Engineer: The target is subunit IIB of a PTS sugar transporter from an unclassified Spiroplasma: MERKILLACSAGMSTSMVVNKMEKLAQQRNEKCEILALPASDAMDRLNEGWEIILLGPQVRFLETQFKQAAQKQGLDLPIAIIPFQDYAVADADKIFKLVEKTLVNFKK

The starting design is an 83-residue minibinder: SEEERLDRFAERLADEYEELFERDISEEERELYDYEAVLVWRKFLAKREESDGEDDEELFEEARREAREEVRRLRREIERAAR

The predicted pose of the binder on its target:
């Protein structure tokens, strides 16, 4: 199963490290994963590109409602999850992927 | 528990920096604040690992001061390079 993930946060190197760690872990697991990280404003303009899930960095969690509303307005069924600060700060890819899987399972109910 | 104490520090830090992100600031400032928040947390964890029984609140405030100074220096370097 292929994962396609949009990560909305800032455009800085903290976000890039998270993506890099996630990509490396997926490769080690022989799992196909496409991850694009964007500043939240850019991510808001690109919701309709076939993402399975939107991840919000902890610093932009106040935008969760706006992301949900934008997705609903476009008729998109997009799960949205907020990365806990601790996991983001240390780029804990395993915990972030567990968040993704939990969110996807709960969304399908 | 230790996990619960760490969660409380992480929540304080995340709340503080989320408030900065809500302000009408440039994306460059958001990048610096995001980096600063991560740096505070990583310095705090490193100080806890090195600590010989020191108080977590003191270590957290030390990490905050050090991270702010490091980012202040970085900001000056960016401004100098932009001239």
């Amino acid at each position: 199963m292929e994962r396609k993930i949009l990560l909305a946060c800032s455009a800085g190197m903290s976000t890039s490290m998270v993506v890099n760690k996630m990509e490396k872990l997926a490769q080690q697991r022989n799992e196909k994963c496409e991850i694009l990280a964007l500043p939240a404003s850019d991510a808001m303009d690109r919701l309709n590109e076939g993402w399975e899930i939107i991840l919000l960095g902890p610093q932009v969690r106040f935008l969760e409602t706006q992301f949900k509303q934008a997705a609903q307005k476009q008729g998109l069924d997009l799960p949205i999850a907020i990365i806990p600060f601790q996991d983001y700060a240390v780029a804990d890819a395993d915990k972030i992927f567990k968040l993704v899987e939990k969110t996807l399972v709960n969304f399908k109910k | 528990s230790e996990e619960e104490r760490l969660d409380r520090f992480a929540e304080r830090l995340a709340d503080e920096y989320e408030e900065l992100f809500e302000r009408d600031i440039s994306e460059e400032e958001r990048e610096l604040y995001d980096y600063e928040a991560v740096l505070v947390w990583r310095k705090f964890l490193a100080k806890r690992e090195e600590s010989d029984g020191e108080d977590d609140e003191e270590l957290f405030e030390e990490a905050r001061r050090e991270a702010r100074e490091e980012v202040r220096r970085l900001r000056r370097e960016i401004e100098r390079a932009a001239r």

Where do they meet?

Analyst: The binder's first two helices cover the target's Ser10 to Gly12 loop, its Gln59 to Phe62 stretch, and a helical patch including Phe85, Gln86, Tyr88 and Ala89. All structures and outcomes here are computed, with no experimental confirmation.

Engineer: Evaluate glutamate 22 to arginine: better binder, worse binder, or equivalent?

Analyst: A better binder, as predicted. This first-helix position rests against the target's Phe62 before and after. Arginine's flat, positive tip may suit an aromatic ring better than a carboxylate does. This mutant becomes the working design.

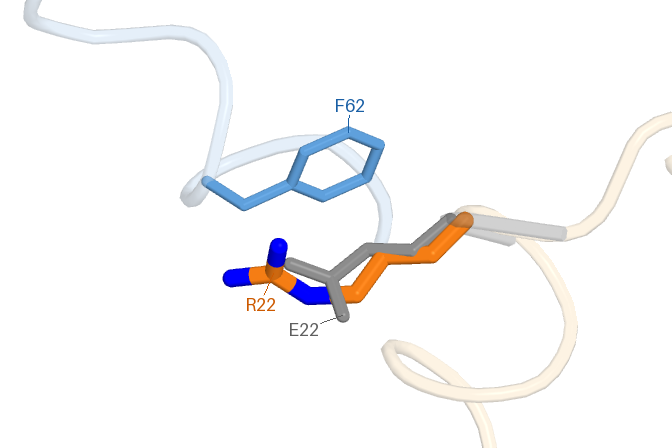
Glutamate 22 to arginine beside target Phe62, with the old side chain gray, the new one orange and the target blue. Each close-up shows one of several predicted models, with close polar atoms joined by dashes; some don't hold up in repeat predictions, and the text doesn't count them.

Engineer: Can a mutant with glutamate 18 to serine and aspartate 34 to proline out-bind the working design?

Analyst: No, it is predicted to fall far short, with no reliable placement on the target. The binder's Glu18 ordinarily forms a salt bridge with target Arg61 and touches Phe62, while its Asp34 hydrogen-bonds to target Ser10, Gln59 and Tyr88. Serine lacks the charge and reach, and proline may distort the second helix. Either could be responsible.

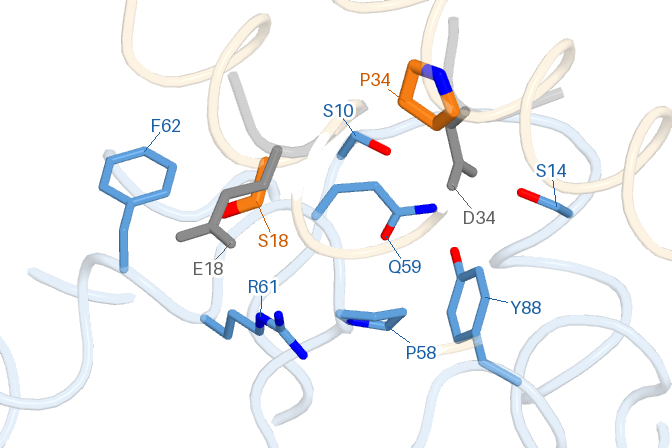
Glutamate 18 to serine and aspartate 34 to proline, with target Ser10, Gln59, Arg61, Phe62 and Tyr88.

Engineer: Does the binder bind better with glutamate 31 to alanine and arginine 42 to asparagine?

Analyst: No, predicted binding is far worse. In the second helix, Glu31 lies against target Gly12, which alanine only grazes. Asn42 keeps arginine's hydrogen bond to the target's Ala89 backbone, but binder Asp34 loses its bond to Gln59. Shorter side chains may loosen this helix's fit, though their effects can't be separated.

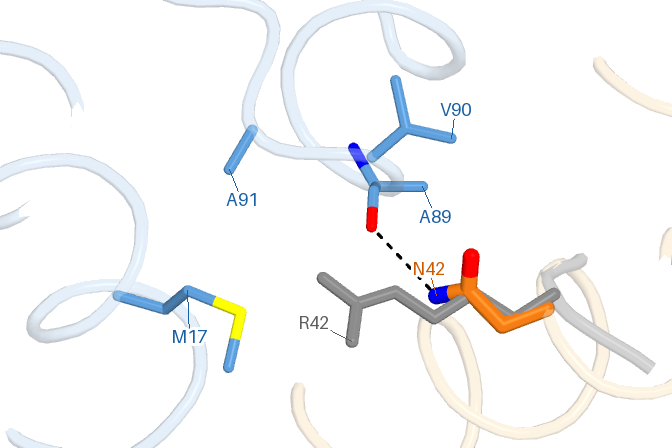
Arginine 42 to asparagine near target Met17, Ala89 and Val90.

Engineer: Evaluate aspartate 7 to glutamate together with aspartate 34 to glutamate.

Analyst: A much worse binder in the prediction, which finds no dependable pose. The binder's Asp7 normally hydrogen-bonds to target Gln86, and its Asp34 sits among target Ser10, Gln59 and Tyr88. Both substitutions preserve charge, so the extra length may disturb one site or both.

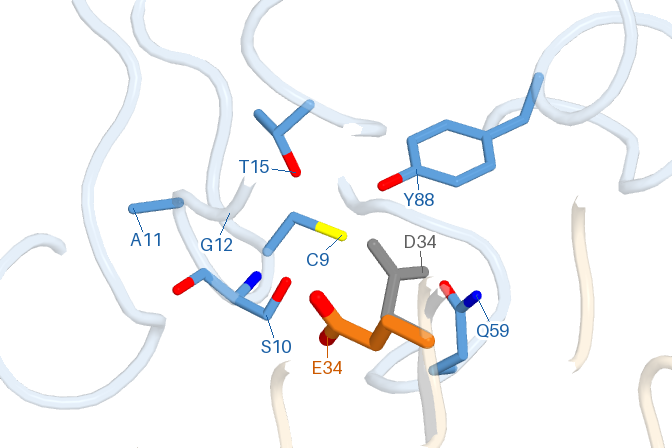
Aspartate 34 to glutamate, laid onto the earlier design's pose, near target Ser10, Gln59 and Tyr88.

Engineer: Can aspartate 15 to glutamine with phenylalanine 21 to arginine beat the working design?

Analyst: No, it falls far behind in predicted binding, and its placement is uncertain. The first substitution removes the charge that pairs with target Arg61. The second puts a charge where the binder's ring lies on target Gln59 and Val60. Both are plausible costs.

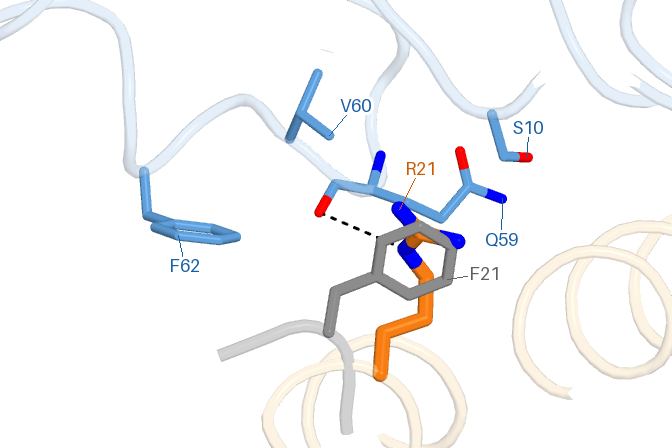
Phenylalanine 21 to arginine near target Ser10, Gln59, Val60 and Phe62.

Engineer: Is binding better with aspartate 7 to glutamate and glutamate 18 to lysine?

Analyst: No, it is computed to be far worse, without a trustworthy pose. Lysine puts a positive charge where binder Glu18 pairs with target Arg61, suggesting repulsion. But lengthening the binder's Asp7, which bonds to target Gln86, could also contribute.

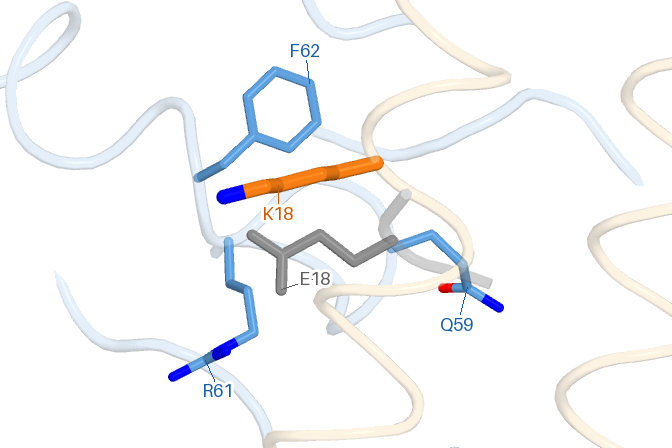
Glutamate 18 to lysine near target Gln59, Arg61 and Phe62.

Engineer: How does alanine 14 to glycine rate: better, worse, or equivalent?

Analyst: Far worse, by prediction. The binder's Ala14 presses its methyl group against target Phe85. Glycine loses that contact and only brushes Arg61, and a salt bridge from binder Glu11 to Arg61 disappears. Lost packing and a more flexible first helix are likely reasons.

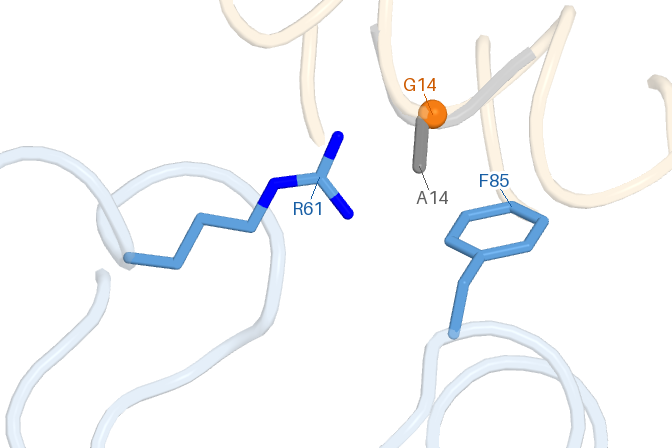
Alanine 14 to glycine near target Arg61 and Phe85.

Engineer: Can the leucine 45 to phenylalanine mutant out-bind the working design?

Analyst: No, its expected binding is far weaker, and the model can't place it with confidence. Leu45, on the binder's second helix, just skims target Val90. A rigid ring may not fit there, but so light a contact hardly explains the size of the loss.

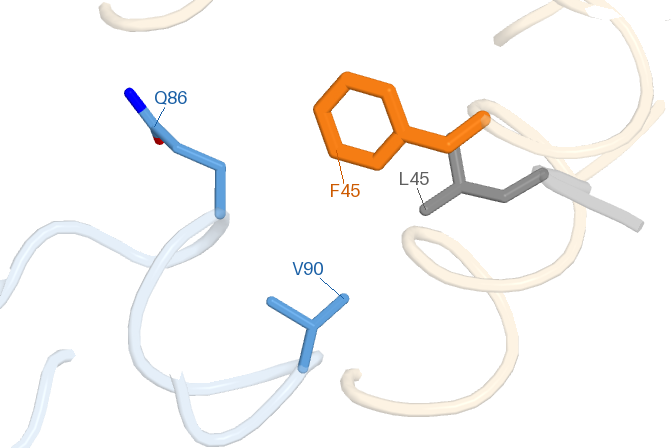
Leucine 45 to phenylalanine near target Gln86 and Val90.

Engineer: Does phenylalanine 21 to tryptophan improve binding?

Analyst: No, it is predicted to be worse. The larger ring keeps the binder's contacts with target Gln59 and Val60 and also reaches Ser10. It may fit awkwardly between these loops despite touching more of them.

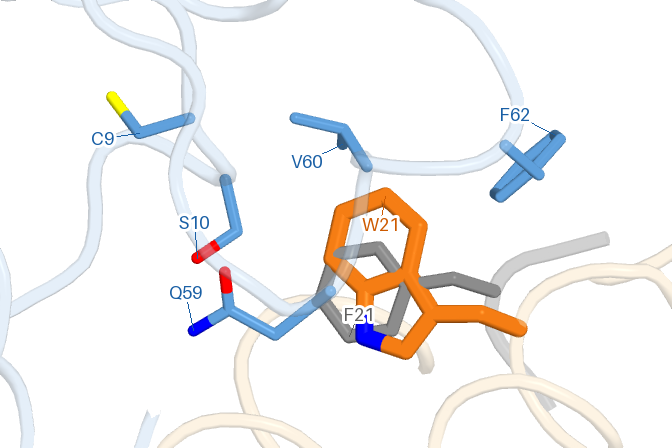
Phenylalanine 21 to tryptophan among target Ser10, Gln59, Val60 and Phe62.

Engineer: Evaluate alanine 10 to leucine.

Analyst: A far worse binder in the model, with no credible pose. Ala10, in the binder's first helix, sits against target Gln86. That close approach probably leaves no room for a branched side chain.

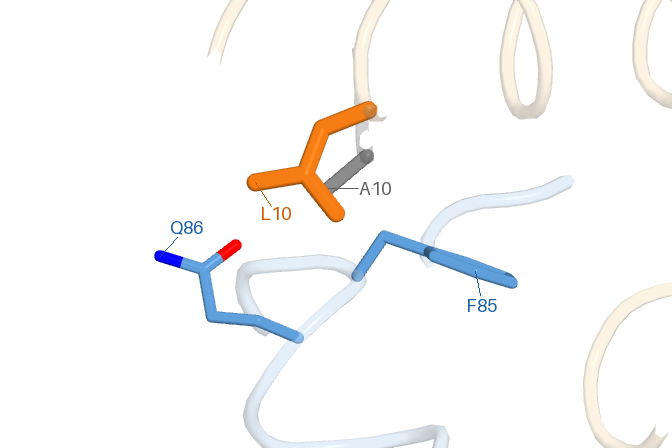
Alanine 10 to leucine beside target Phe85 and Gln86.

Engineer: Can valine 40 to isoleucine with valine 71 to isoleucine outdo the working design?

Analyst: Yes, it is predicted to. These positions, in the binder's second and third helices, make no lasting target contact before or after, so the interface doesn't explain the gain. Slightly larger side chains might improve packing within the binder. Both substitutions join the working design.

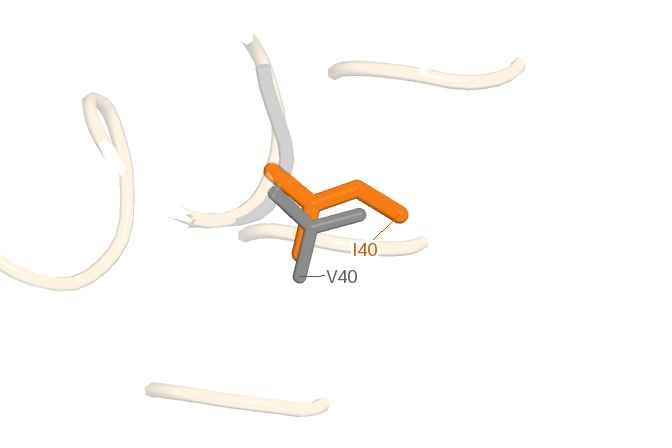
Valine 40 to isoleucine, with no target residue close enough to draw.

Engineer: Does the binder do better with glutamate 3 to glutamine and alanine 37 to serine?

Analyst: Yes, predicted binding improves. The binder's Ser37 keeps alanine's contact with target Phe85 and adds a hydrogen bond to Gln59. Its Gln3 grazes target Gln86, where glutamate has no stable contact. Meanwhile, binder Asp34 loses its bond to Gln59, and Glu18 its bond to the Phe62 backbone. The new hydroxyl is a plausible contributor, but neither substitution is tested alone. Both carry forward.

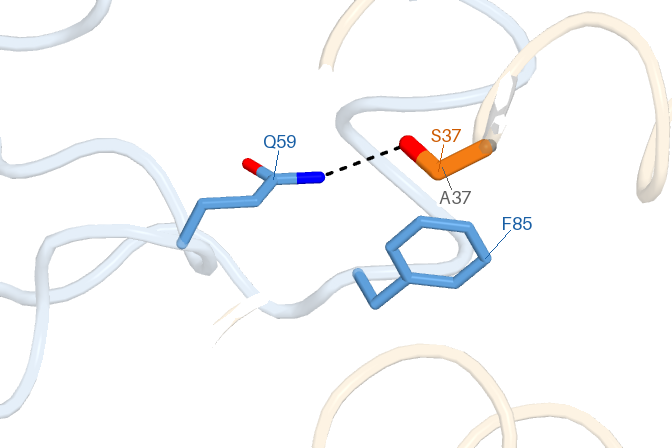
Alanine 37 to serine beside target Gln59 and Phe85.

Engineer: Is aspartate 55 to serine better, worse, or equivalent?

Analyst: Equivalent, as modelled. Neither side chain in this binder loop holds a target contact. Binder Asp34 regains its bond to target Gln59 without evident benefit, and the working design stays as it is.

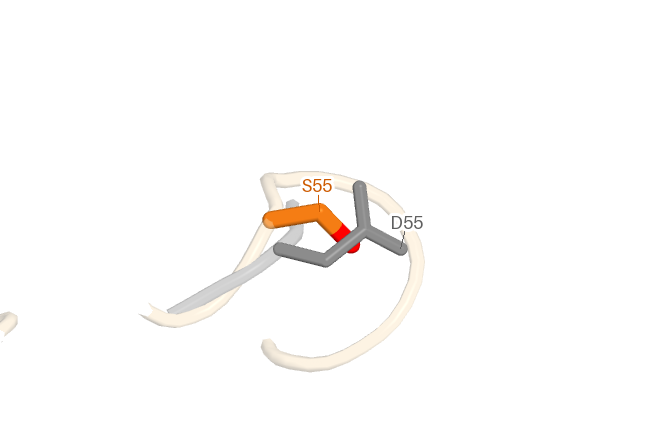
Aspartate 55 to serine, with no target residue near enough to show.

Engineer: Can alanine 14 to methionine with phenylalanine 21 to methionine out-bind it?

Analyst: No, the prediction is a tie. The binder's Met14 extends beyond target Phe85 to Pro58 and Gln59, while its Met21 keeps Gln59 and Phe62 but gives up Ser10 and Val60. Elsewhere, binder Asp34 bonds to target Ser14 and Gln59, while Glu18 stops packing against Arg61 and Glu27 leaves Pro39. Gains and losses may cancel, and neither substitution is kept.

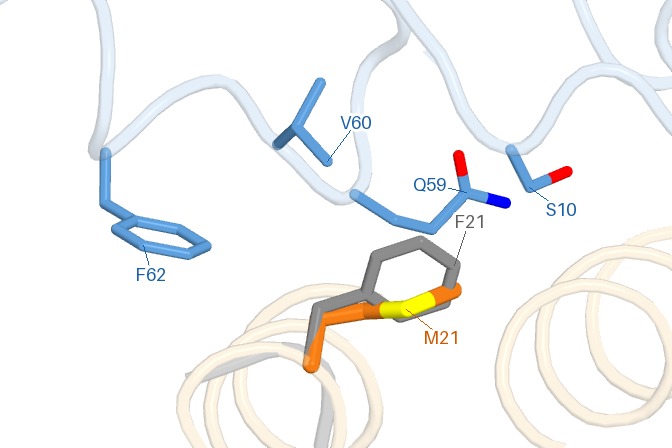
Phenylalanine 21 to methionine among target Ser10, Gln59, Val60 and Phe62.

Engineer: Is binding better with alanine 14 to methionine and arginine 83 to glutamine?

Analyst: No, it is expected to be about the same. The binder's Met14 again touches target Pro58, Gln59 and Phe85, and its last residue stays off the interface either way. A flexible side chain seems to fit at 14 without adding much, so this mutant is set aside.

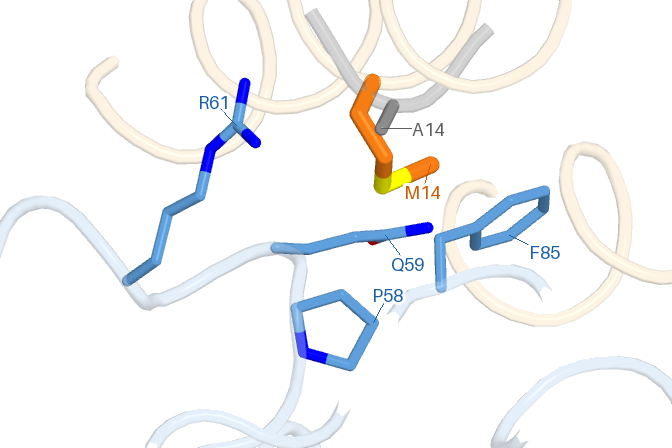
Alanine 14 to methionine near target Pro58, Gln59, Arg61 and Phe85.

Engineer: Evaluate aspartate 34 to glutamate with serine 37 to proline.

Analyst: A far worse binder, the model predicts. The binder's Glu34 keeps a hydrogen bond to target Tyr88 and forms new ones to Gly12, Thr15 and Gln59, but loses the one to Ser10. Its Pro37 still touches Phe85 but lacks serine's bond to Gln59. Binder Phe21 and Glu31 also leave target Ser10. Either the longer acid or a proline within the helix could upset the fit, despite the new bonds.

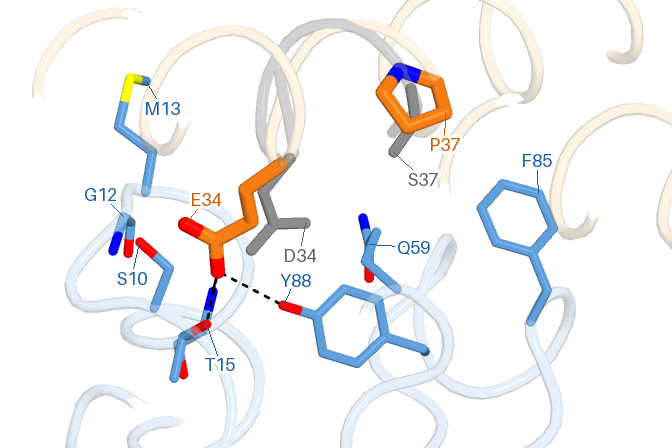
Aspartate 34 to glutamate and serine 37 to proline, with target Ser10, Gly12, Thr15, Gln59, Phe85 and Tyr88.

Engineer: Can the alanine 14 to serine mutant beat the working design?

Analyst: No, it ties in predicted binding and isn't adopted. Serine stays against target Phe85, although binder Glu11 loses its salt bridge to Arg61. Glycine loses that bridge too, so its poor showing more likely reflects missing packing or helix flexibility.

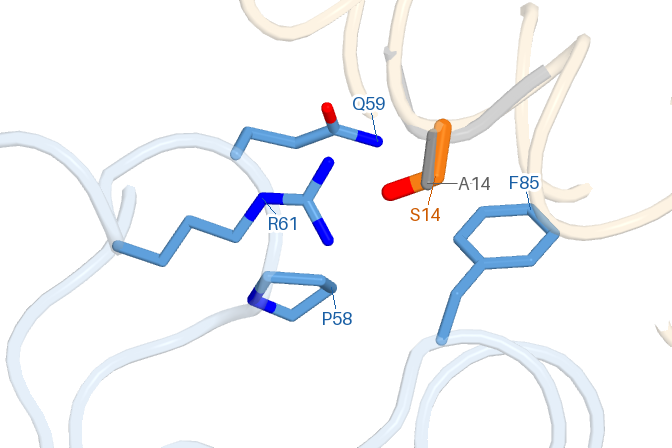
Alanine 14 to serine near target Arg61 and Phe85.

Engineer: Does the binder bind better with leucine 6 to phenylalanine and arginine 22 to tyrosine?

Analyst: No, far worse by prediction. Binder position 6 still only brushes target Gln86, and Tyr22 lies against target Phe62 as arginine does. Binder Asp34 even regains its bond to Gln59. The contacts neither explain the drop nor single out a substitution.

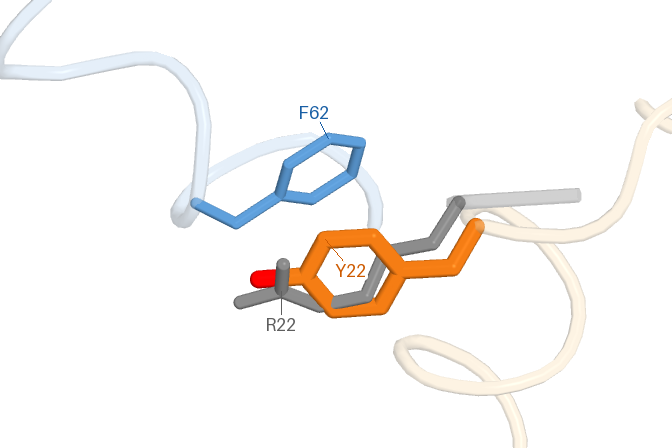
Arginine 22 to tyrosine beside target Phe62.

Engineer: How do you rate alanine 14 to aspartate with glutamate 27 to methionine?

Analyst: Equivalent in predicted binding, so neither is retained. The binder's Asp14 keeps the Phe85 contact and forms a salt bridge with target Arg61 as binder Glu11 loses its own, which may be an even trade. Its Met27 rests on target Pro39 as glutamate does. Added hydrogen bonds, including binder Arg42 to the target's Val90 backbone, bring no net gain.

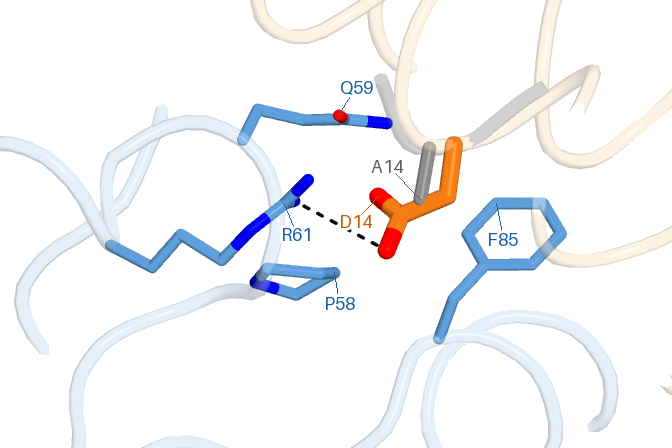
Alanine 14 to aspartate near target Arg61 and Phe85.

Engineer: Which design is best overall?

Analyst: The one carrying glutamate 22 to arginine, valines 40 and 71 to isoleucine, glutamate 3 to glutamine and alanine 37 to serine. It is predicted to bind far better than the start, with a confidently modelled interface. Its sequence is: SEQERLDRFAERLADEYEELFRRDISEEERELYDYESVLIWRKFLAKREESDGEDDEELFEEARREAREEIRRLRREIERAAR

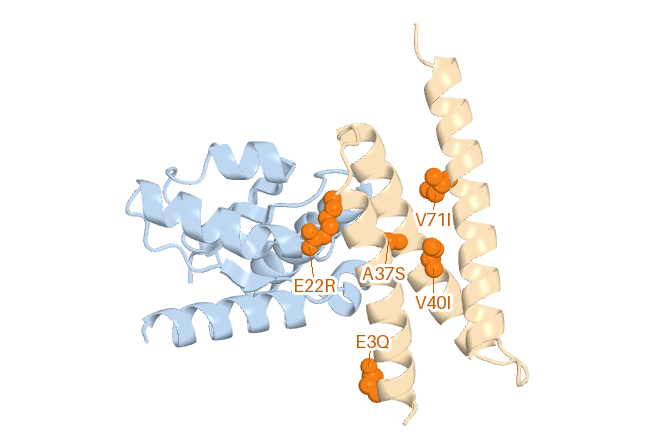
The final complex, with the target pale blue, the binder pale orange and side chains that differ from the start as orange spheres.

Engineer: What does this target want from a binder?

Analyst: On the binder's first helix, the predictions favor acids at 15 and 18 facing target Arg61, arginine at 22 against Phe62, and phenylalanine over tryptophan at 21 on Gln59 and Val60. Position 10 seems to need a small residue beside target Gln86. Position 14 tolerates varied side chains against Phe85, but not glycine.

On the second helix, they favor aspartate at 34 bonding to target Ser10 and Tyr88, and serine at 37 reaching Gln59. Binder Leu13, Val38 and Trp41 cover the target's Phe85 to Ala89 patch, though no mutant tests them.

They argue against bulky replacements at binder positions 10 and 45. Less certainly, since these come from paired substitutions, they disfavor second-helix prolines, lengthening Asp34 and removing the acids facing target Arg61. Extra contacts alone are no assurance of better predicted binding.